The target is cellulose synthase: MKQEDLQTSTTLDYYRQRQTQPGWQDLVGLLIAGISDNAGDEDKRQFLNLVGEQLACRFPQPAAATVGELEDGLNRLWSGFHWGYVRLTPEATALSLRHCATPAGQSEPVWVSGLAAVLEGAYARWLLDQGGQRHVALRWQQDSAGGEMTFRYENSR

The starting binder is: MTEEEIAALSDEELYRLAREKAREFYRQRGEDDEEAVDEHARRLAKALRRGEPVIVGDDPFVRII

Here is the predicted structure of the unmutated complex.
Amino acid sequence: MKQEDLQTSTTLDYYRQRQTQPGWQDLVGLLIAGISDNAGDEDKRQFLNLVGEQLACRFPQPAAATVGELEDGLNRLWSGFHWGYVRLTPEATALSLRHCATPAGQSEPVWVSGLAAVLEGAYARWLLDQGGQRHVALRWQQDSAGGEMTFRYENSR
Amino acid sequence: MTEEEIAALSDEELYRLAREKAREFYRQRGEDDEEAVDEHARRLAKALRRGEPVIVGDDPFVRII
């Protein structure tokens, strides 16, 4: 590829990325809103949890010995998605997952709950793959301030 | 195990425990690679000695998950 063609391709890629991301994000927002309009909150959550589980299956994480290793792997994925980043904070009886800089949506409350439901399913599956228990719940803490979402995985026994 | 109990283990005892946990973890994943188990065990033992948060599943040993 000639240098002129490469420079033109880079410029086109820049504009395509900026234009495509707004259009695709808008479409996903409309789909989430459509689900919300046609299903109860729990049915919506369960469906989007399954979508999240499939996301995690498609992008499995390698076996991690430490919380930091898992966090690094997840953040490599999120960086490529442009979906922000996550911080994993171990607590006495739980693991706290704080997902930061999430992409903003047009209908903020509907978008936030939909994205959180997808992330719930994804994080639950990734933790299961790392040796967690299928029956241990991973739950969004229903927070969204500043583009942050907190999830809690608690081994209550 | 508490941090005190881990600190009381010799390096060989700690590695042996870490290898036991790693072997069980890889067995649950259906993976039969002793070299990977040993490498995972070395990382796990190092993290345990340093008091770094580790992933050991639902085992009562030092765990996050």
């Amino acid at each position: 590829m000639k240098q002129e063609d490469l420079q033109t391709s880079t410029t086109l890629d820049y504009y395509r990325q900026r234009q495509t991301q707004p259009g695709w994000q808008d479409l996903v927002g409309l789909l989430i809103a459509g689900i919300s309009d046609n299903a109860g909150d729990e049915d919506k959550r369960q469906f989007l949890n399954l979508v999240g589980e499939q996301l995690a299956c498609r992008f499995p994480q390698p076996a991690a010995a430490t919380v930091g290793e898992l966090e690094d792997g997840l953040n490599r994925l999120w960086s490529g998605f442009h979906w922000g980043y996550v911080r994993l904070t171990p607590e006495a009886t739980a693991l706290s997952l704080r997902h930061c800089a999430t992409p903003a949506g047009q209908s903020e409350p509907v978008w936030v709950s939909g994205l959180a439901a997808v992330l719930e399913g994804a994080y639950a599956r990734w933790l299961l793959d790392q040796g967690g228990q299928r029956h241990v719940a991973l739950r969004w803490q229903q927070d969204s301030a500043g583009g942050e979402m907190t999830f809690r995985y608690e081994n209550s026994r | 195990m508490t941090e005190e109990e881990i600190a009381a283990l010799s390096d060989e005892e700690l590695y042996r425990l870490a290898r036991e946990k790693a072997r069980e973890f890889y067995r649950q994943r259906g993976e039969d690679d002793e070299e990977a188990v040993d490498e995972h065990a070395r990382r796990l033992a190092k993290a345990l000695r340093r008091g770094e948060p580790v992933i050991v599943g639902d085992d009562p040993f030092v765990r996050i998950i």

All structures and outcomes here are computed predictions, and none has been tested by experiment.

## Candidate 1: binder position 40

With glycine in place of His40, interaction with the target is predicted to be strongly disfavoured. The histidine, in the binder's third helix, rests against target Ala63, Ala64 and Ala65. With glycine, no reliable bound arrangement emerges, suggesting that the ring's fit against this loop matters.

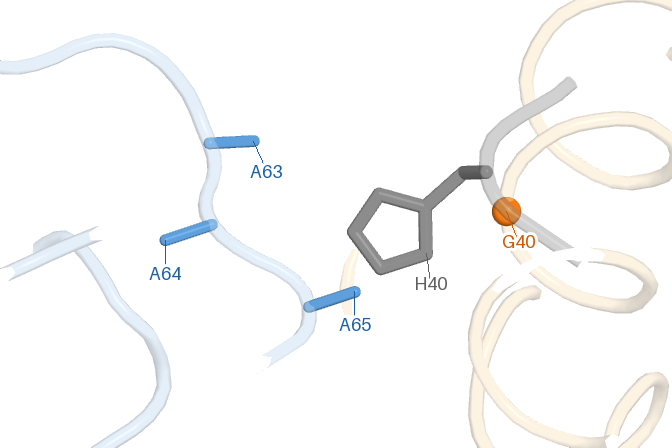
Glycine in place of binder His40 near target Ala63, Ala64 and Ala65, with the old side chain gray, the new residue orange and the target blue. Dashes in these pictures mark polar contacts in a single prediction; some don't hold up in repeat predictions, and the text doesn't count them.

## Candidate 2: binder position 57

With proline in place of Gly57, the binder is expected to associate more readily than the baseline, the best design so far. Glycine grazes target Gly131, and proline adds only a light touch on Gln130, so the gain may come from stiffening the binder's loop. This candidate becomes the baseline.

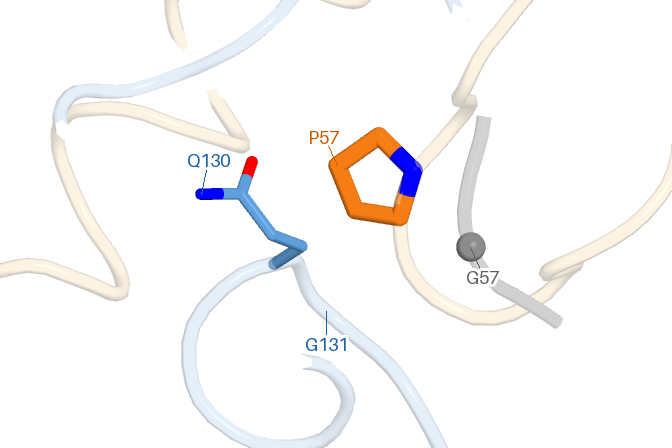
Proline in place of binder Gly57, beside target Gln130 and Gly131.

## Candidate 3: binder position 61

In this model, proline in place of Phe61 appears to leave the binder worse at binding. This loop residue trades target Leu95 and Tyr153 for Gly132, Gln133 and Val136, while binder Ile55 loses target Ala64. Proline's small ring may be a poor substitute for an aromatic surface.

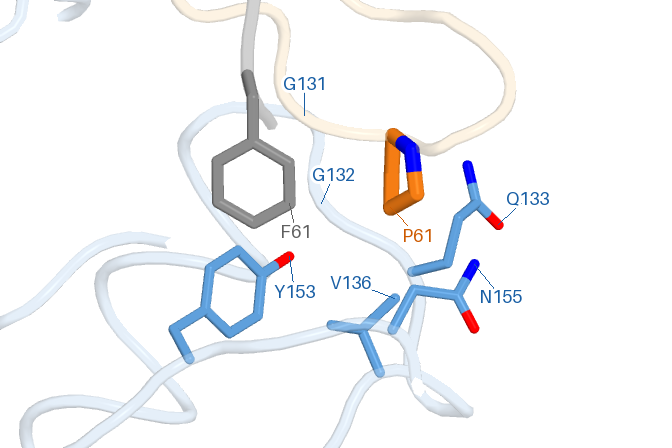
Proline in place of binder Phe61 near target Gly132, Gln133, Val136 and Tyr153, with the old binder overlaid on the new pose.

## Candidate 4: binder position 55

Valine in place of Ile55 loosens the binder's predicted grip. The loop keeps its backbone hydrogen bond to target Ala65, but its packing shifts from Ala64 and Leu70 to Ala65 and Gln130. One carbon shorter, valine probably fills the hydrophobic space by target Leu70 less well.

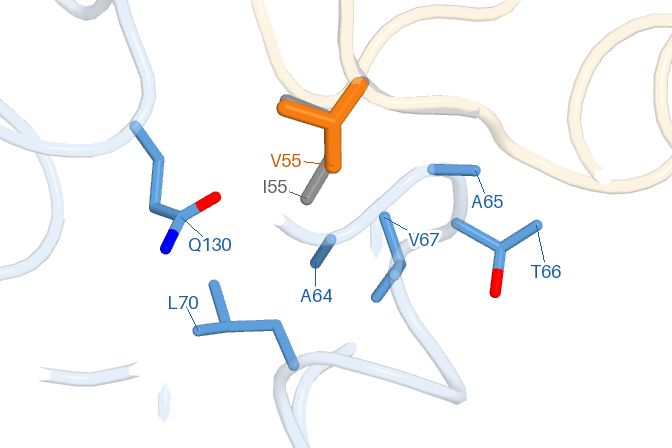
Valine in place of binder Ile55, among target Ala65, Val67, Leu70 and Gln130.

## Candidate 5: binder positions 55 and 61

Lysine in place of Ile55 and methionine in place of Phe61 make predicted binding far worse. No dependable complex is found. A charge beside target Val67 and Leu70 is a plausible cause, though losing the aromatic ring could also contribute.

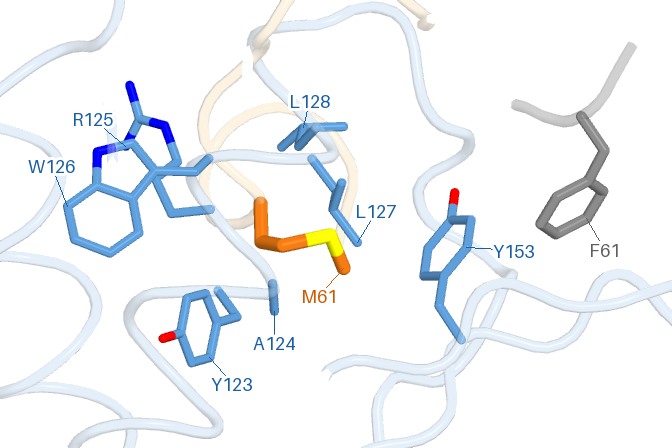
Methionine in place of binder Phe61, overlaid on the earlier pose near target Leu127 and Tyr153.

## Candidate 6: binder position 43

Carrying leucine in place of Arg43, the binder is expected to be much weaker than the baseline. From the third helix, arginine lies against target Glu69 and forms a salt bridge with it. Leucine only brushes Glu69 and Ala65, so the missing charge pair likely explains the loss.

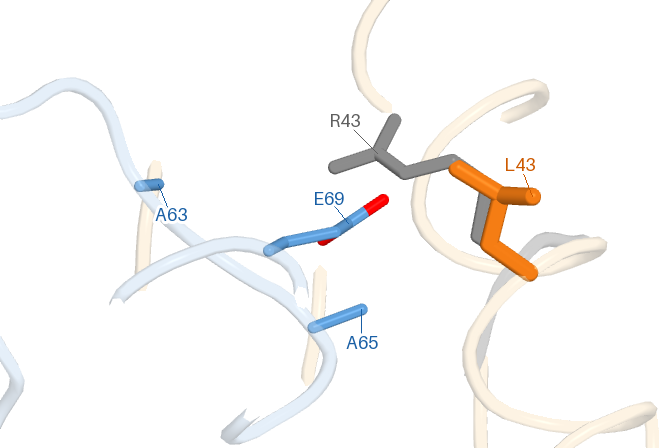
Leucine in place of binder Arg43, facing target Ala63, Ala65 and Glu69.

## Candidate 7: binder positions 57 and 61

With threonine in place of Pro57 and tyrosine in place of Phe61, the modelled interaction is disfavoured. Threonine settles against target Gly131, while tyrosine meets Asn155 instead of Leu95 and Tyr153. Either a looser loop or the relocated ring could be responsible.

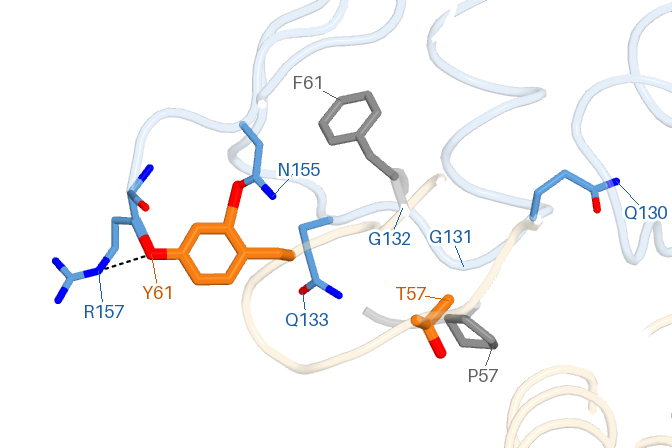
Threonine in place of binder Pro57 and tyrosine in place of Phe61 near target Gly131 and Asn155, with the old binder overlaid on the new pose.

## Candidate 8: binder position 64

With serine in place of Ile64, the binder is predicted to associate about as readily as the baseline. Isoleucine leans on target Pro90, whereas serine finds no lasting partner, so this loop contact seems dispensable. The baseline keeps isoleucine.

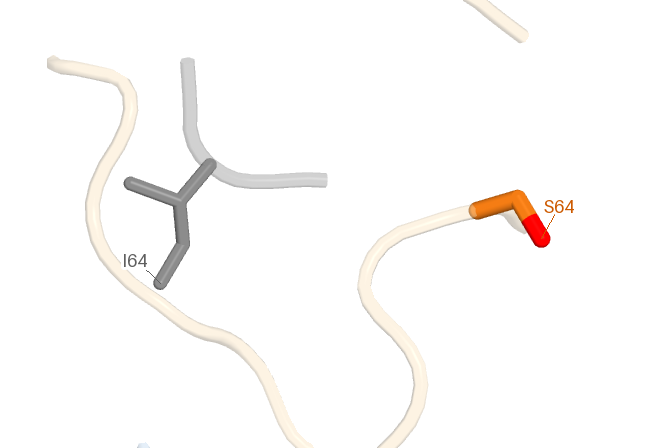
Serine in place of binder Ile64, with the old binder overlaid on the new pose and no target residue close enough to draw.

## Candidate 9: binder positions 43 and 52

In this model, tyrosine in place of Arg43 and glycine in place of Glu52 leave the binder far worse at binding. It cannot be placed with confidence. Binder Glu52 only skims target Thr66, so the lost salt bridge is the likelier cause, but this pair cannot separate the effects.

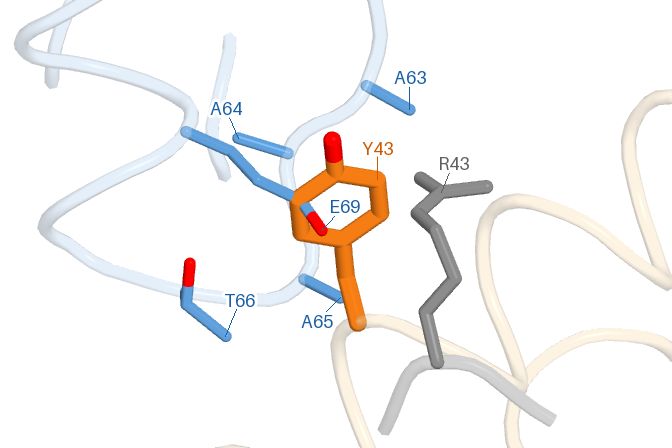
Tyrosine in place of binder Arg43, overlaid on the earlier pose near target Ala65, Thr66 and Glu69.

## Candidate 10: binder positions 25 and 60

The binder takes glutamate in place of Phe25 and tyrosine in place of Pro60. Its computed grip stays about the same. In the second helix, phenylalanine's packing against target Ala63 and Gln130 gives way to glancing contacts, while the loop tyrosine just reaches Asn155. Binder Ile64 gains target Glu91, and binder Ile55 loses target Ala64. These changes may be minor or may cancel, and neither mutation is kept.

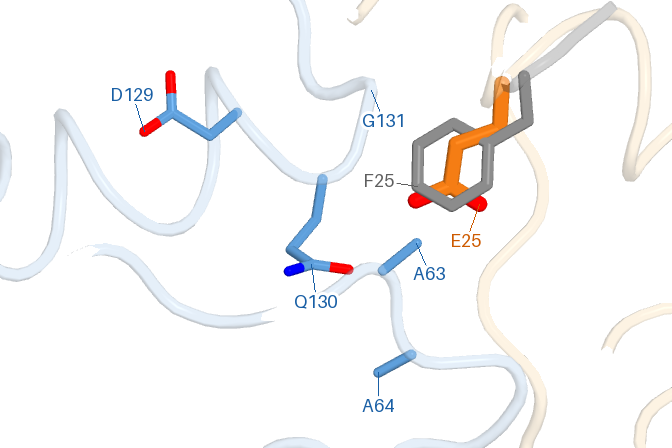
Glutamate in place of binder Phe25, near target Ala63, Asp129 and Gln130.

## Candidate 11: binder positions 29 and 57

Leucine in place of Arg29 and serine in place of Pro57 make modelled binding much worse. Arginine, in the second helix, hydrogen-bonds to the backbone of target Gln61 and Asp129 and rests on Ala63. Leucine's side chain cannot make those bonds. Serine only grazes target Gly131 and may also relax the loop.

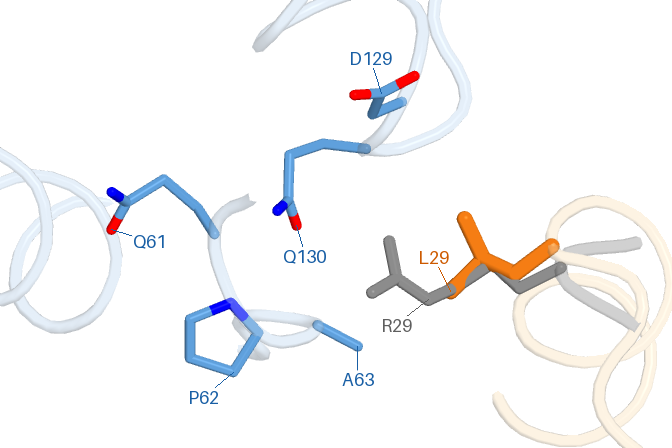
Leucine in place of binder Arg29, near target Gln61, Ala63 and Asp129.

## Candidate 12: binder positions 44 and 55

Carrying isoleucine in place of Leu44 and phenylalanine in place of Ile55, the binder is predicted to be far weaker. Position 44, in the third helix, still just brushes target Ala65. Phenylalanine reaches target Leu127 but loses the backbone bond to Ala65. The binder shifts, and its Arg29 and Arg43 lose their packing against target Ala63 and Glu69, respectively. The ring may be too bulky here.

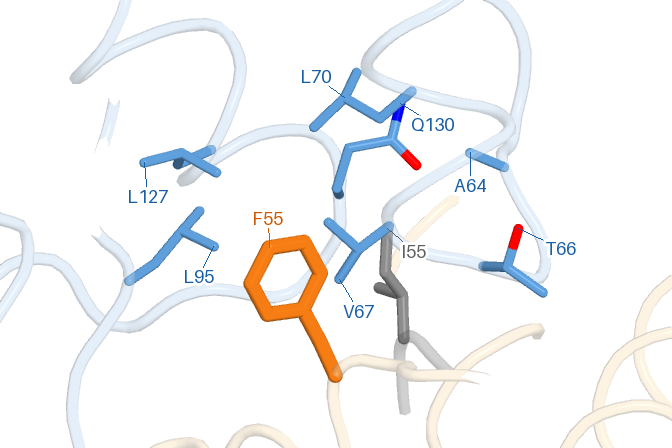
Phenylalanine in place of binder Ile55, among target Val67, Leu70 and Leu127.

## Candidate 13: binder position 43

With tyrosine in place of Arg43 as the sole mutation, the computed interaction is strongly disfavoured. Again no reliable complex emerges, so the damage does not require changing binder Glu52. Like leucine, tyrosine offers target Glu69 no positive charge.

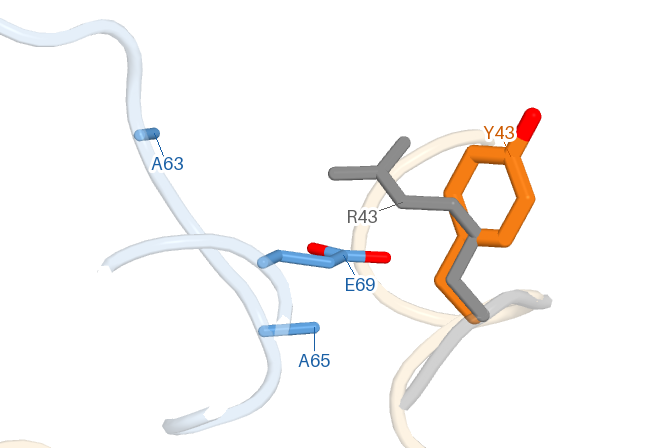
Tyrosine in place of binder Arg43, with target Ala63, Ala65 and Glu69.

## Candidate 14: binder positions 29 and 44

With glutamine in place of Arg29 and arginine in place of Leu44, the binder is expected to associate far less readily. Glutamine keeps the bond to target Asp129 but loses Gln61 and Ala63, and the new arginine hardly meets Ala65. Fresh contacts from binder Asp59 to target Gln133 and Asn155, and from binder Phe61 to target Gln130, do not compensate. Arg29's reach may matter, although neither mutation is isolated.

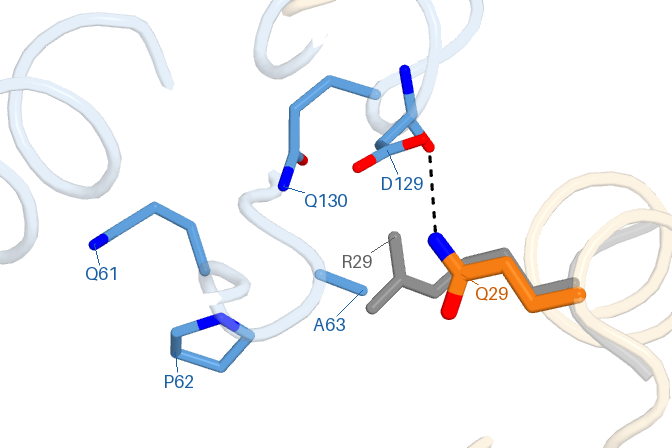
Glutamine in place of binder Arg29, near target Gln61, Ala63 and Asp129.

## Candidate 15: binder position 54

In this model, aspartate in place of Val54 leaves the binder much worse at binding. No trustworthy pose remains, which valine's faint contacts with target Ala65, Thr66 and Val67 do not explain. The charge may unsettle the loop carrying binder Pro53 and Ile55.

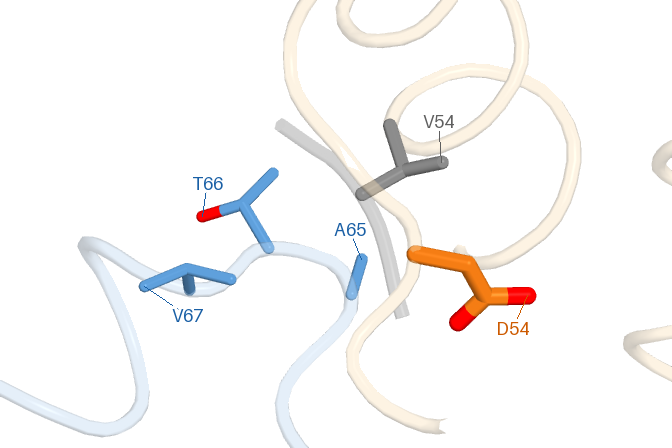
Aspartate in place of binder Val54, with target Ala65, Thr66 and Val67.

## Candidate 16: binder position 47

Phenylalanine in place of Ala47 greatly loosens the predicted grip. This third-helix alanine lightly touches target Thr66, and the variant finds no convincing placement. There is probably no room for a large ring.

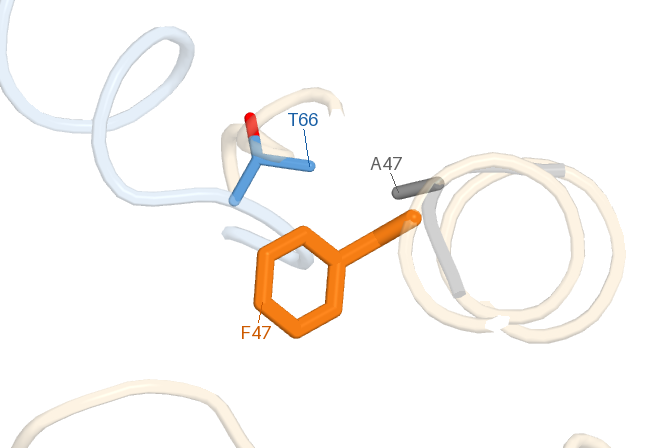
Phenylalanine in place of binder Ala47, overlaid on the earlier pose beside target Thr66.

## Candidate 17: binder positions 25 and 28

Leucine in place of Phe25 and arginine in place of Gln28 make predicted binding better. Leucine keeps target Gln130 but gives up Ala63, and binder Ile55 loses target Ala64. Where glutamine has no steady partner, arginine reaches from the second helix to lie against target Gly131 and hydrogen-bond to the backbone of Gly131 and Gly132. Those bonds plausibly help, but the gain belongs to the pair, and both mutations enter the baseline.

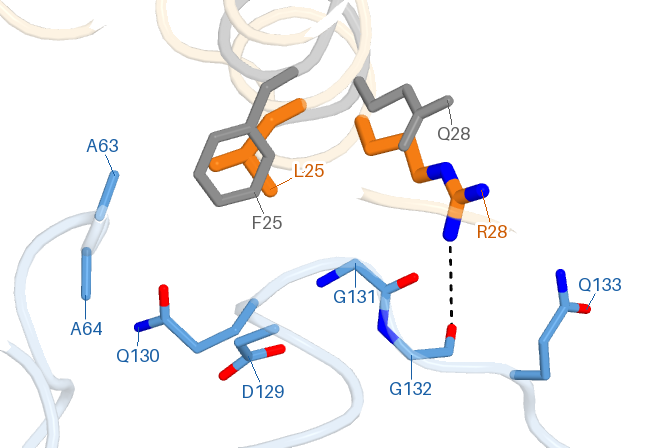
Leucine in place of binder Phe25 and arginine in place of Gln28, near target Gln130, Gly131 and Gly132.

## Candidate 18: binder position 40

Carrying leucine in place of His40, the binder is expected to be far weaker than the new baseline. Leucine retains target Ala63 and Ala65 but misses Ala64, and binder Asp58 loses its backbone bond to target Gly131. Hydrophobic bulk apparently cannot replace histidine's flat, polar ring.

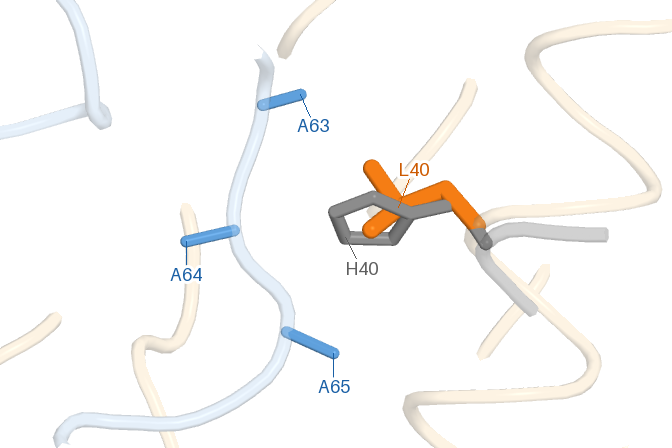
Leucine in place of binder His40, beside target Ala63, Ala64 and Ala65.

## What the target wants

The best design is candidate 17, which carries Leu25, Arg28 and Pro57. It has a confidently modelled interface and is predicted to bind far better than the starting binder.

Its sequence is: MTEEEIAALSDEELYRLAREKARELYRRRGEDDEEAVDEHARRLAKALRRGEPVIVPDDPFVRII

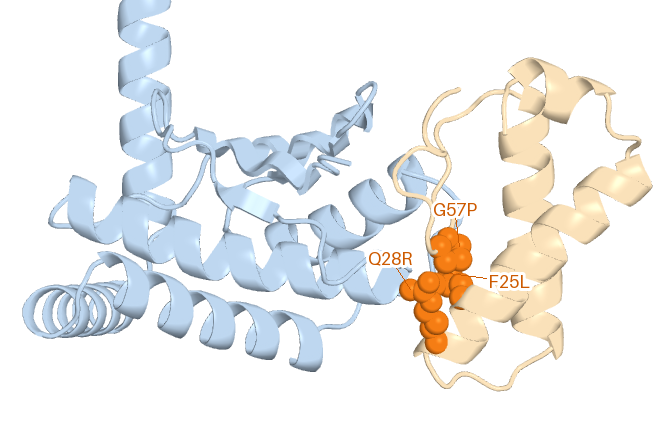
The final complex, with the target pale blue, the binder pale orange and side chains that differ from the start as orange spheres.

The predictions favour a binder that closely follows the target from Ala63 to Leu70. That calls for histidine at binder position 40 against the alanines, arginine at 43 opposite Glu69, and isoleucine at 55 against Val67 and Leu70. Binder Pro53 and Ile55 also bond to the backbone of this stretch.

Around target Asp129 to Gly132, the predictions favour long hydrogen-bond donors, supplied by binder Arg28 and Arg29 alongside Leu25, though the evidence for all three comes from paired mutations. In the binder's loop they favour proline at 57 and phenylalanine at 61, while position 64 appears tolerant.

The changes they discourage in the binder are replacing His40, removing the charge at 43, shortening Arg29, and resizing or charging Ile55. Bulk at 47 and negative charge at 54 are also best avoided, even though both positions scarcely touch the target.